The surface this nanobody covered in the starting model ran from a patch of strands, rich in aromatic side chains, across a loop of aspartates and cysteines to a glycine-rich loop and a short helix. It belonged to a DUF6970 domain-containing protein from Cytophagales. Every structure and every effect on binding described here came from prediction, presumably a reasonable guess but never a measurement.

The target sequence: MDAPACIQTLIKTDPQPIEVWRYKFDGQMVYYVAADCCDQFNSVYDSNCNLICHPSGGIAGGGDGQCPEFHNTATDGVLIWKKK

The starting nanobody: QVQLQESGGGLVQAGGSLRLSCAASGSIDSILNAGWYRQAPGKQRELVAVIGNDRIKYADSVKGRFTISRDNAKNTVYLQMDSLRPEDTAVYYCNAEIRGNGLRSYWGQGTQVTVSS

Backbone model:
């Protein structure tokens, strides 16, 4: 898997993630970690695994409001991991 | 590139039924998760029902009265609303997390549901 070691550790230890997508966002590579239904946040991490934001998910479905532009501006999305 | 279009809203008497549809169009490979949210005037948007691949969650206030379903071949999500009450009056929004140009979250523009007593 083409991802930082901490992302690889996250998907081995946390049962909630079901997919990881890599994007270009704000001039850097970021990792979008998607959860299965329901009301779980989806999370975006930088390459050092600092949380950038929750662009979607949660109780109201719209994430945490910290990166409303993510879905309109992130590019080159590639699925790099899917839960079996 | 992807648009979600809600339909099926309208005016209905208390105790009545409506079926909402949310059709996704554009460059779509598949839907990961989808759901319905609602917002009454002066209130925060709240979850009504969400559906993933194998899991469904309903708000407590609609359990037993509303049913969410999906048709993956049509890229469409439905909300069957039975035993409607005046407090169900709101704008209903569809949300879907869609694989295509990456995995992205999209929202429809909403459809009004008005339940008269």
């Amino acid at each position: 898997m083409d991802a930082p070691a901490c992302i690889q550790t996250l998907i081995k230890t946390d049962p909630q993630p079901i997919e990881v997508w890599r994007y270009k966002f704000d001039g850097q590579m970021v990792y979008y970690v998607a959860a299965d239904c329901c009301d779980q946040f989806n999370s975006v991490y930088d390459s050092n695994c600092n949380l950038i934001c929750h662009p979607s998910g949660g109780i109201a479905g719209g994430g945490d409001g910290q990166c409303p532009e993510f879905h309109n501006t992130a590019t080159d999305g590639v699925l790099i991991w899917k839960k079996k | 590139q992807v648009q979600l279009q809600e339909s099926g809203g309208g005016l209905v008497q208390a105790g009545g039924s409506l079926r909402l549809s949310c059709a996704a169009s554009g460059s779509i490979d598949s839907i990961l998760n989808a759901g319905w949210y609602r917002q009454a005037p002066g209130k925060q948007r709240e979850l009504v029902a969400v559906i993933g691949n194998d899991r469904i969650k309903y708000a407590d206030s609609v359990k037993g009265r509303f049913t969410i379903s999906r048709d993956n071949a049509k890229n469409t999500v439905y909300l069957q609303m039975d035993s409607l009450r005046p407090e169900d009056t709101a704008v209903y929004y569809c949300n879907a997390e869609i694989r295509g140009n990456g995995l992205r979250s999209y929202w429809g523009q909403g459809t009004q549901v008005t339940v008269s007593s």

Residues are numbered straight along each chain, with no antibody numbering scheme. The nanobody used all three binding loops, CDR1 to CDR3, and some of its framework. Each mutant was made from the best design so far, the incumbent, and compared with it.

The first mutant put asparagine in place of Arg99 and phenylalanine in place of Gly102, both in CDR3. Arg99 had formed a salt bridge with target Glu19 and lain against target Trp21, while Gly102 had only grazed that ring and its neighbors. The pair was expected to weaken binding greatly. No reliable pose emerged, so neither new contacts nor the blame could be assigned.

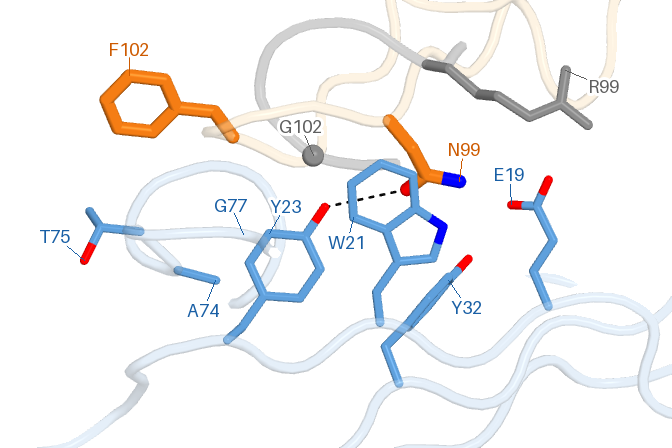
Asparagine in place of Arg99 and phenylalanine in place of Gly102 near target Glu19, Trp21 and Tyr23, with old side chains gray, new ones orange and target residues blue. Dashes in these pictures mark polar contacts in a single prediction; the text follows the consensus of the predictions, so the two can differ.

Next came methionine in place of Arg99 and serine in place of Arg104, a CDR3 residue that had rested on target His71 and hydrogen-bonded to the backbone of His71 and Ala74. With both made, predicted binding went down. The binder shifted, Met99 settled against the target's Trp21, Tyr23 and Tyr32, and Ser104 hardly reached His71. The added aromatic packing apparently could not offset the lost polar contacts.

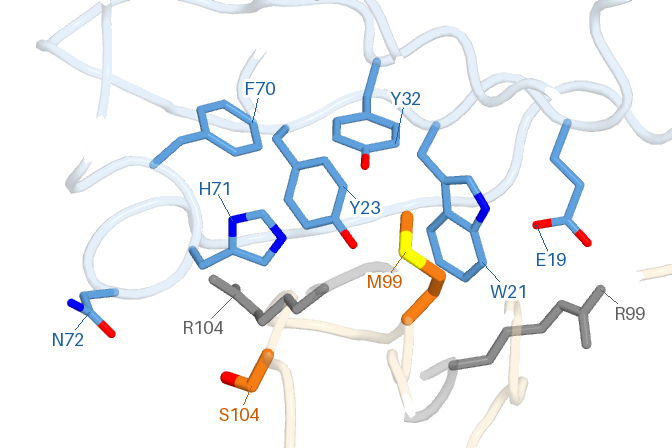
Methionine in place of Arg99 and serine in place of Arg104, with target Glu19, Trp21 and His71.

Serine in place of Arg104 was then tried alone, separating that arginine's grip on the target backbone from any change at position 99. The nanobody ended up binding worse in the prediction. Ser104 still touched target His71, but the hydrogen bonds were gone, presumably because they needed arginine's reach and hydrogen-donating tip.

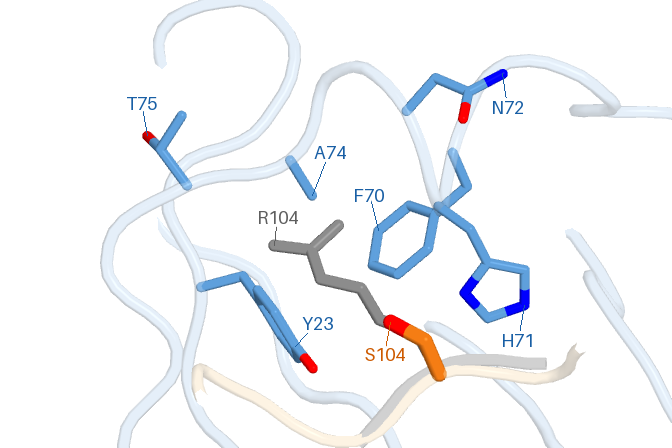
Serine in place of Arg104, beside target His71 and Ala74.

Another mutant used tryptophan in place of both Arg104 and Leu32, the CDR1 residue that leaned on target Ile18. This left the modelled hold looser than the incumbent's. Trp32 touched the target's Ile18 and Glu19, and Trp104 its Tyr23, His71 and Ala74, but the hydrogen bonds from position 104 vanished, as did those of binder Asn33 to target Ala35. Bulk seemed a poor substitute for hydrogen bonding, though either replacement could have contributed.

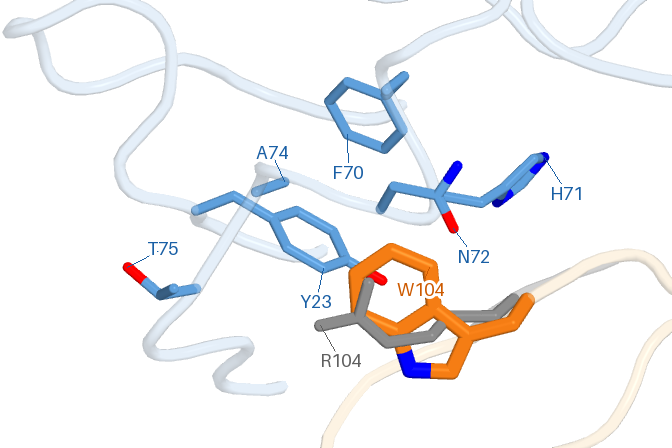
Tryptophan in place of Arg104, near target Tyr23, His71 and Ala74.

Arginine in place of Gly52, which sat in CDR2 just brushing target Asp36 and Cys37, was paired with histidine in place of Arg99, the partner of target Glu19. Together they produced looser predicted binding. Arg52 reached the target's Ile18 and the backbone of Ala35, and His99 hydrogen-bonded to target Tyr23. The binder moved, however, and its Leu32 and Asn33 lost contacts, which may have outweighed the gains.

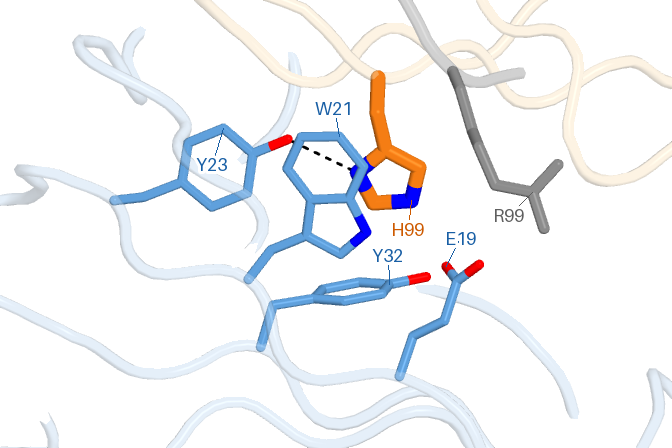
Histidine in place of Arg99, with target Glu19, Trp21, Tyr23 and Tyr32.

The following mutant carried isoleucine in place of Leu32, next to target Ile18, and phenylalanine in place of Glu97, whose side chain hydrogen-bonded from CDR3 to target Asn42. These replacements were expected to weaken binding severely. The model found no trustworthy pose. Putting a ring in a polar site was the more drastic change, but it was never tested alone.

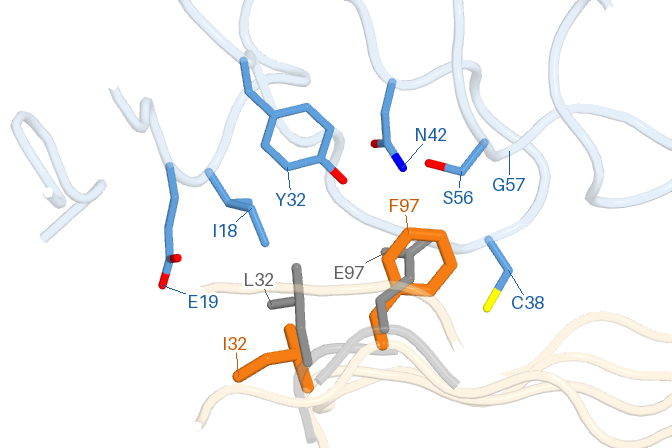
Isoleucine in place of Leu32 and phenylalanine in place of Glu97, near target Ile18, Tyr32 and Asn42.

In CDR2, Asn53 made only glancing contact with target Asp36. With tyrosine in place of Asn53, computed binding fell. The tyrosine engaged Asp36 just as faintly and found no other partner, so the contacts did not explain the decline.

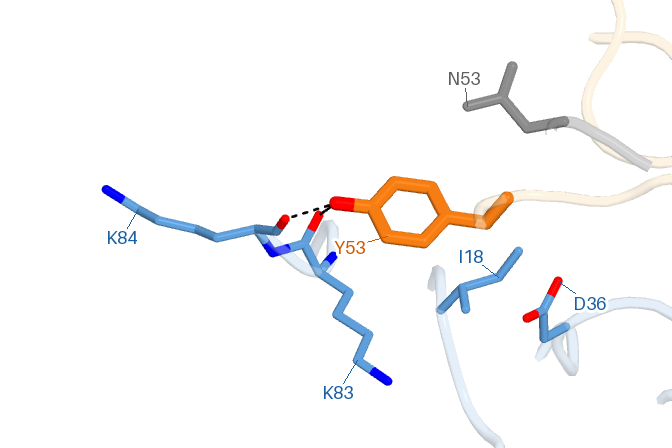
Tyrosine in place of Asn53, with target Ile18, Asp36 and Lys83.

Back in CDR3, lysine in place of the barely engaged Gly102 accompanied phenylalanine in place of Leu103. The leucine had nestled against the target's Trp21 and Tyr32, its backbone hydrogen-bonded to Tyr23. This mutant came out a poorer predicted binder. Lys102 made little contact, while Phe103 spread over the target's Tyr23, Tyr32, Pro55, Phe70 and His71. Binder Leu32, Asn33 and Glu97 lost contacts as others formed, suggesting that accommodating the pair had a price elsewhere.

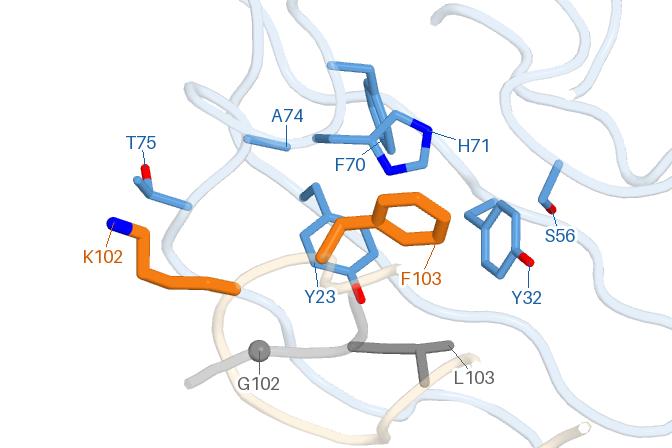
Lysine in place of Gly102 and phenylalanine in place of Leu103 near target Tyr23, Tyr32 and His71, with the old binder laid onto the new pose.

Ser105, further along CDR3, rested against target His71. Histidine in place of Ser105 loosened the predicted hold relative to the incumbent. The new ring touched target Ser56 as well as His71, and binder Glu97 gained a hydrogen bond to target Tyr32. Nothing in those contacts accounted for the result.

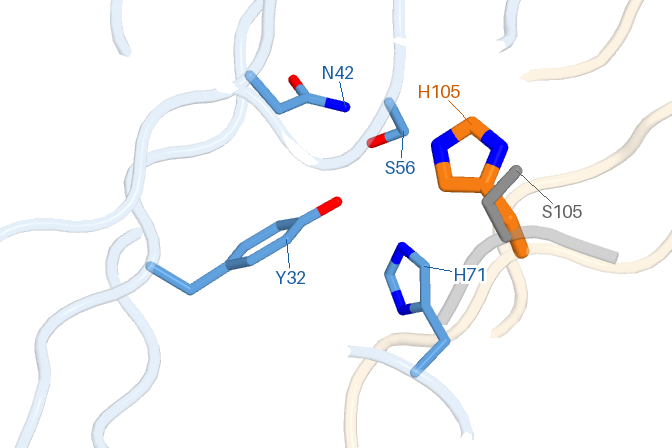
Histidine in place of Ser105, beside target Ser56 and His71.

Arginine in place of Asn53 was combined with phenylalanine in place of Ile56, at CDR2 positions that had merely skimmed target Asp36 and Cys38, respectively. The combination produced tighter modelled binding and became the incumbent. Arg53 hydrogen-bonded through its own backbone to target Asp36 and also reached the backbone of target Lys83, while Phe56 stayed peripheral. Binder Leu47 and Glu97 gained hydrogen bonds too. Better anchoring may have helped, but neither replacement could take sole credit.

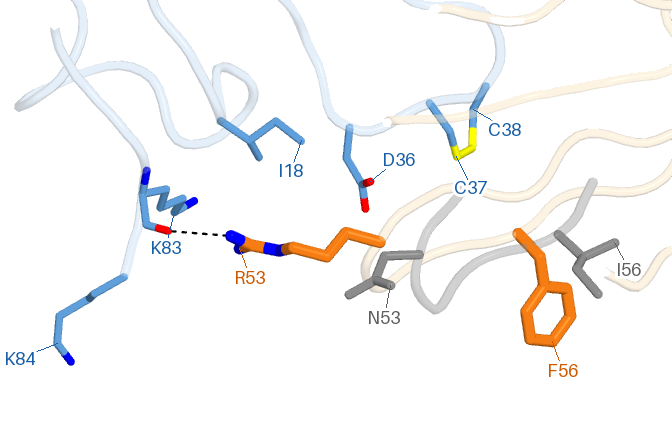
Arginine in place of Asn53 and phenylalanine in place of Ile56, with target Asp36, Cys38 and Lys83.

On this background came phenylalanine in place of Arg53 and lysine in place of Arg55. Arg53 had linked target Asp36 and Lys83, while Arg55 had lain across the target's Asp36 and Cys38, hydrogen-bonding to Gln16 and Asp36. The pair was expected to weaken binding sharply. Lys55 formed a salt bridge with Asp36, but Phe53 found no stable contact, and the recent gains at binder Leu47 and Glu97 disappeared. The salt bridge seemingly could not replace that network.

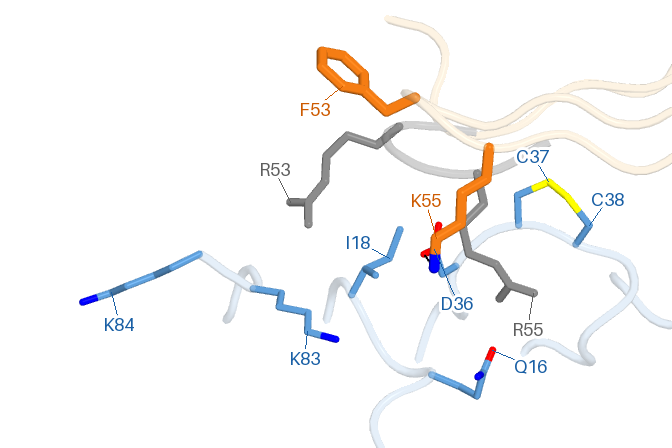
Phenylalanine in place of Arg53 and lysine in place of Arg55, near target Gln16, Asp36 and Lys83.

Glutamine in place of Arg55 changed only the residue spanning target Gln16, Asp36 and Cys38. Predicted binding dropped. Gln55 scarcely touched the target's Asp36 and Cys37, suggesting that a shorter, neutral side chain suited this acidic loop less well.

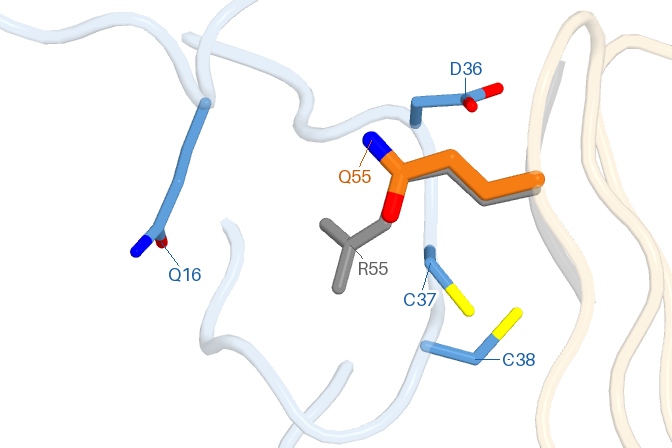
Glutamine in place of Arg55, with target Gln16, Asp36 and Cys38.

Alanine in place of Arg99 trimmed a side chain that paired with target Glu19 and covered Trp21, but also sat near the like charge of target Lys82. The mutant ended up binding better in the model and took over as incumbent. Ala99 still touched Trp21, and the binder shifted. Its Ser30 now hydrogen-bonded to target Glu19, its Leu32 moved onto Glu19 and Ala34, and its Tyr37 left the glycine-rich loop. Relief from repulsion or room to resettle may have helped. Either way, the salt bridge was dispensable here, which cautioned against blaming its loss for the earlier results.

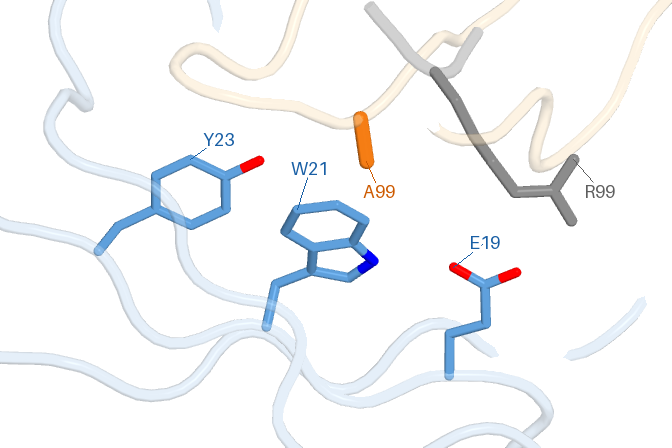
Alanine in place of Arg99, with target Glu19, Trp21 and Tyr23.

In the shifted pose, binder Leu103 lay among the target's Tyr23, Tyr32, Phe70 and His71. Valine in place of Leu103 left the predicted hold about as it was, and the incumbent stayed. Val103 kept against Tyr23, Tyr32 and Phe70 and hydrogen-bonded through its backbone to His71. A smaller aliphatic side chain appeared sufficient for this aromatic patch.

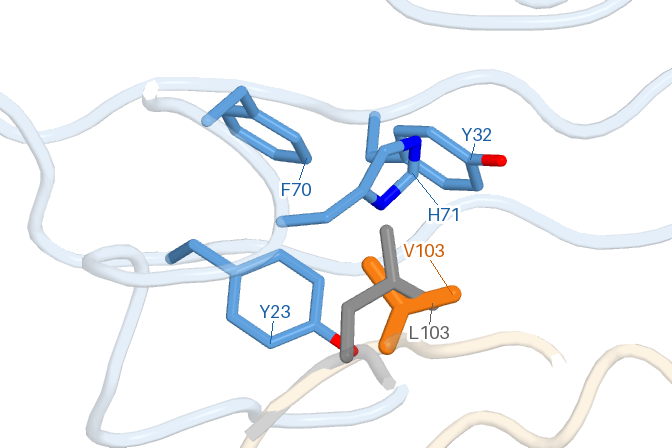
Valine in place of Leu103, among target Tyr23, Tyr32, Phe70 and His71.

Binder Arg53 now rested on the target's Ile18 and Lys83, close to the lysine's positive charge, and hydrogen-bonded to Asp36 and the backbone of Lys83 and Lys84. Leucine in place of Arg53 produced roughly equivalent computed binding and was not kept. Leu53 preserved the packing and the backbone bond to Asp36. Those may have been what mattered, or the lost hydrogen bonds may have been balanced by reduced repulsion.

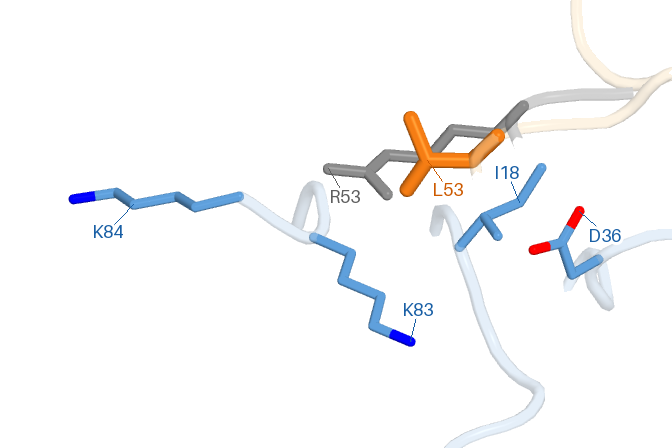
Leucine in place of Arg53, with target Ile18, Asp36 and Lys83.

Alanine in place of Ser30, the CDR1 partner of target Glu19, came with leucine in place of Ile51, a CDR2 residue that hardly met target Cys37. They were expected to weaken binding substantially. Ala30 touched target Trp21, Leu51 remained marginal, and binder Leu32 lost its contacts with target Glu19 and Ala34. The serine's hydroxyl may have steadied this pose, although an effect of Leu51 could not be excluded.

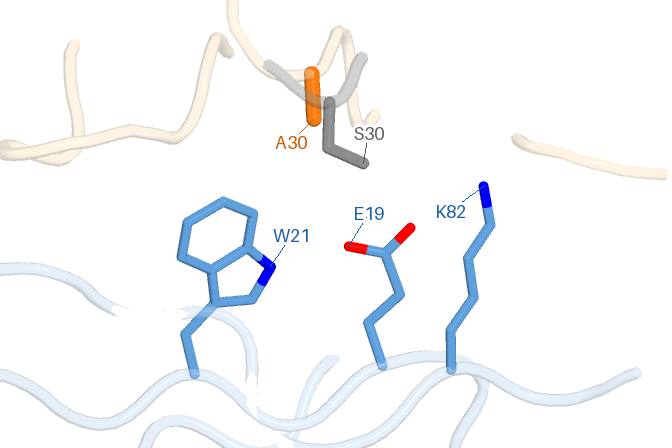
Alanine in place of Ser30, near target Glu19, Trp21 and Lys82.

Gly100 in CDR3 hydrogen-bonded through its backbone to target Tyr23. With tyrosine in place of Gly100, predicted binding fell steeply. The ring found no lasting partner, the binder moved, and its Ser30 let go of target Glu19. The loop probably needed glycine's small size or flexibility to sit this way.

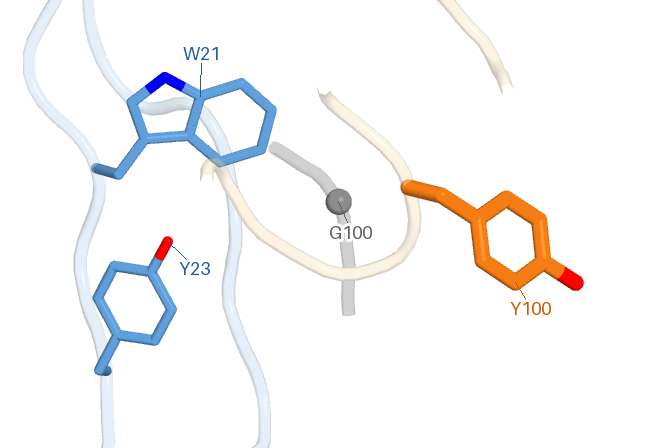
Tyrosine in place of Gly100, beside target Trp21 and Tyr23.

Glycine in place of Asn33, a CDR1 residue by now without a steady target contact, was paired with arginine in place of Ala99, which touched target Trp21. The nanobody ended up a better predicted binder, and this mutant became the incumbent. Gly33 lay lightly against target Cys37 and Cys38, and Arg99 recovered its salt bridge to Glu19. The pose shifted, returning binder Leu32 to target Ile18 and letting binder Tyr37 hydrogen-bond to the backbone of target Cys38. Since Arg99 with Asn33 had earlier been outdone by alanine, the comparison pointed to the glycine, perhaps making room by the cysteines, as what let this arginine-bearing design pull ahead.

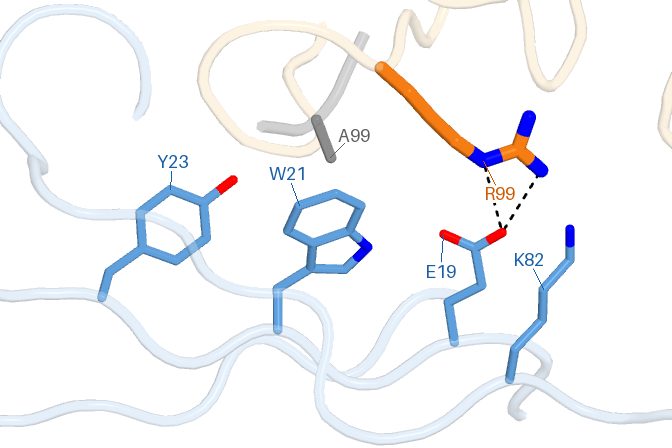
Arginine in place of Ala99, with target Glu19, Trp21 and Lys82.

That design was the best overall, with a confidently modelled interface and far better predicted binding than the start. It kept glycine in place of Asn33, arginine in place of Asn53 and phenylalanine in place of Ile56, while position 99 had returned to its original arginine.

Its sequence: QVQLQESGGGLVQAGGSLRLSCAASGSIDSILGAGWYRQAPGKQRELVAVIGRDRFKYADSVKGRFTISRDNAKNTVYLQMDSLRPEDTAVYYCNAEIRGNGLRSYWGQGTQVTVSS

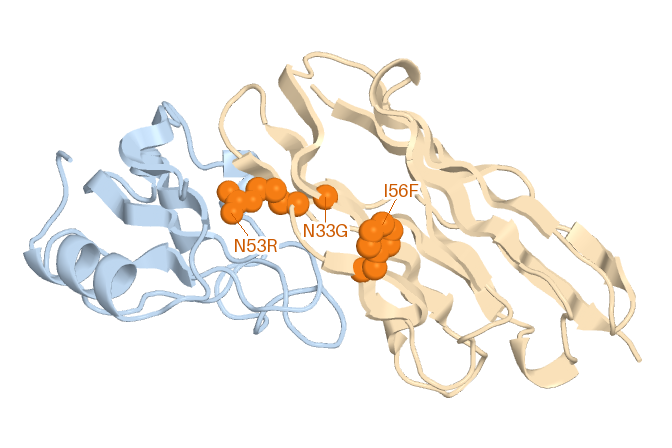
The whole final complex, with the target pale blue, the binder pale orange and the side chains that differ from the start as orange spheres.

For this target, the predictions favored long, positive side chains at the polar sites: binder Arg104 to reach the backbone of target His71 and Ala74, and Arg55, alongside Lys57, to meet the acidic loop around target Asp36 and Asp39. On the aromatic patch they favored a modest aliphatic residue at binder position 103. Position 53 accepted arginine or leucine against target Ile18, with its backbone bonded to Asp36. Position 99 depended on context, with alanine preferred when Asn33 was present and arginine serving well alongside Gly33. The best model also relied on binder Leu32 against target Ile18, Glu97 at target Asn42, and framework residues Tyr37, Arg45 and Trp107 along the glycine-rich loop, though these three were never varied.

The predictions favored keeping binder positions 33, 100 and 105 small, and they disfavored shortening Arg55 or Arg104. Aromatic rings at binder positions 53, 100 and 105 fared poorly, as did the paired replacements that put them at 32, 97, 102, 103 or 104. Extra packing seemed a poor trade whenever it cost hydrogen bonds elsewhere in the interface.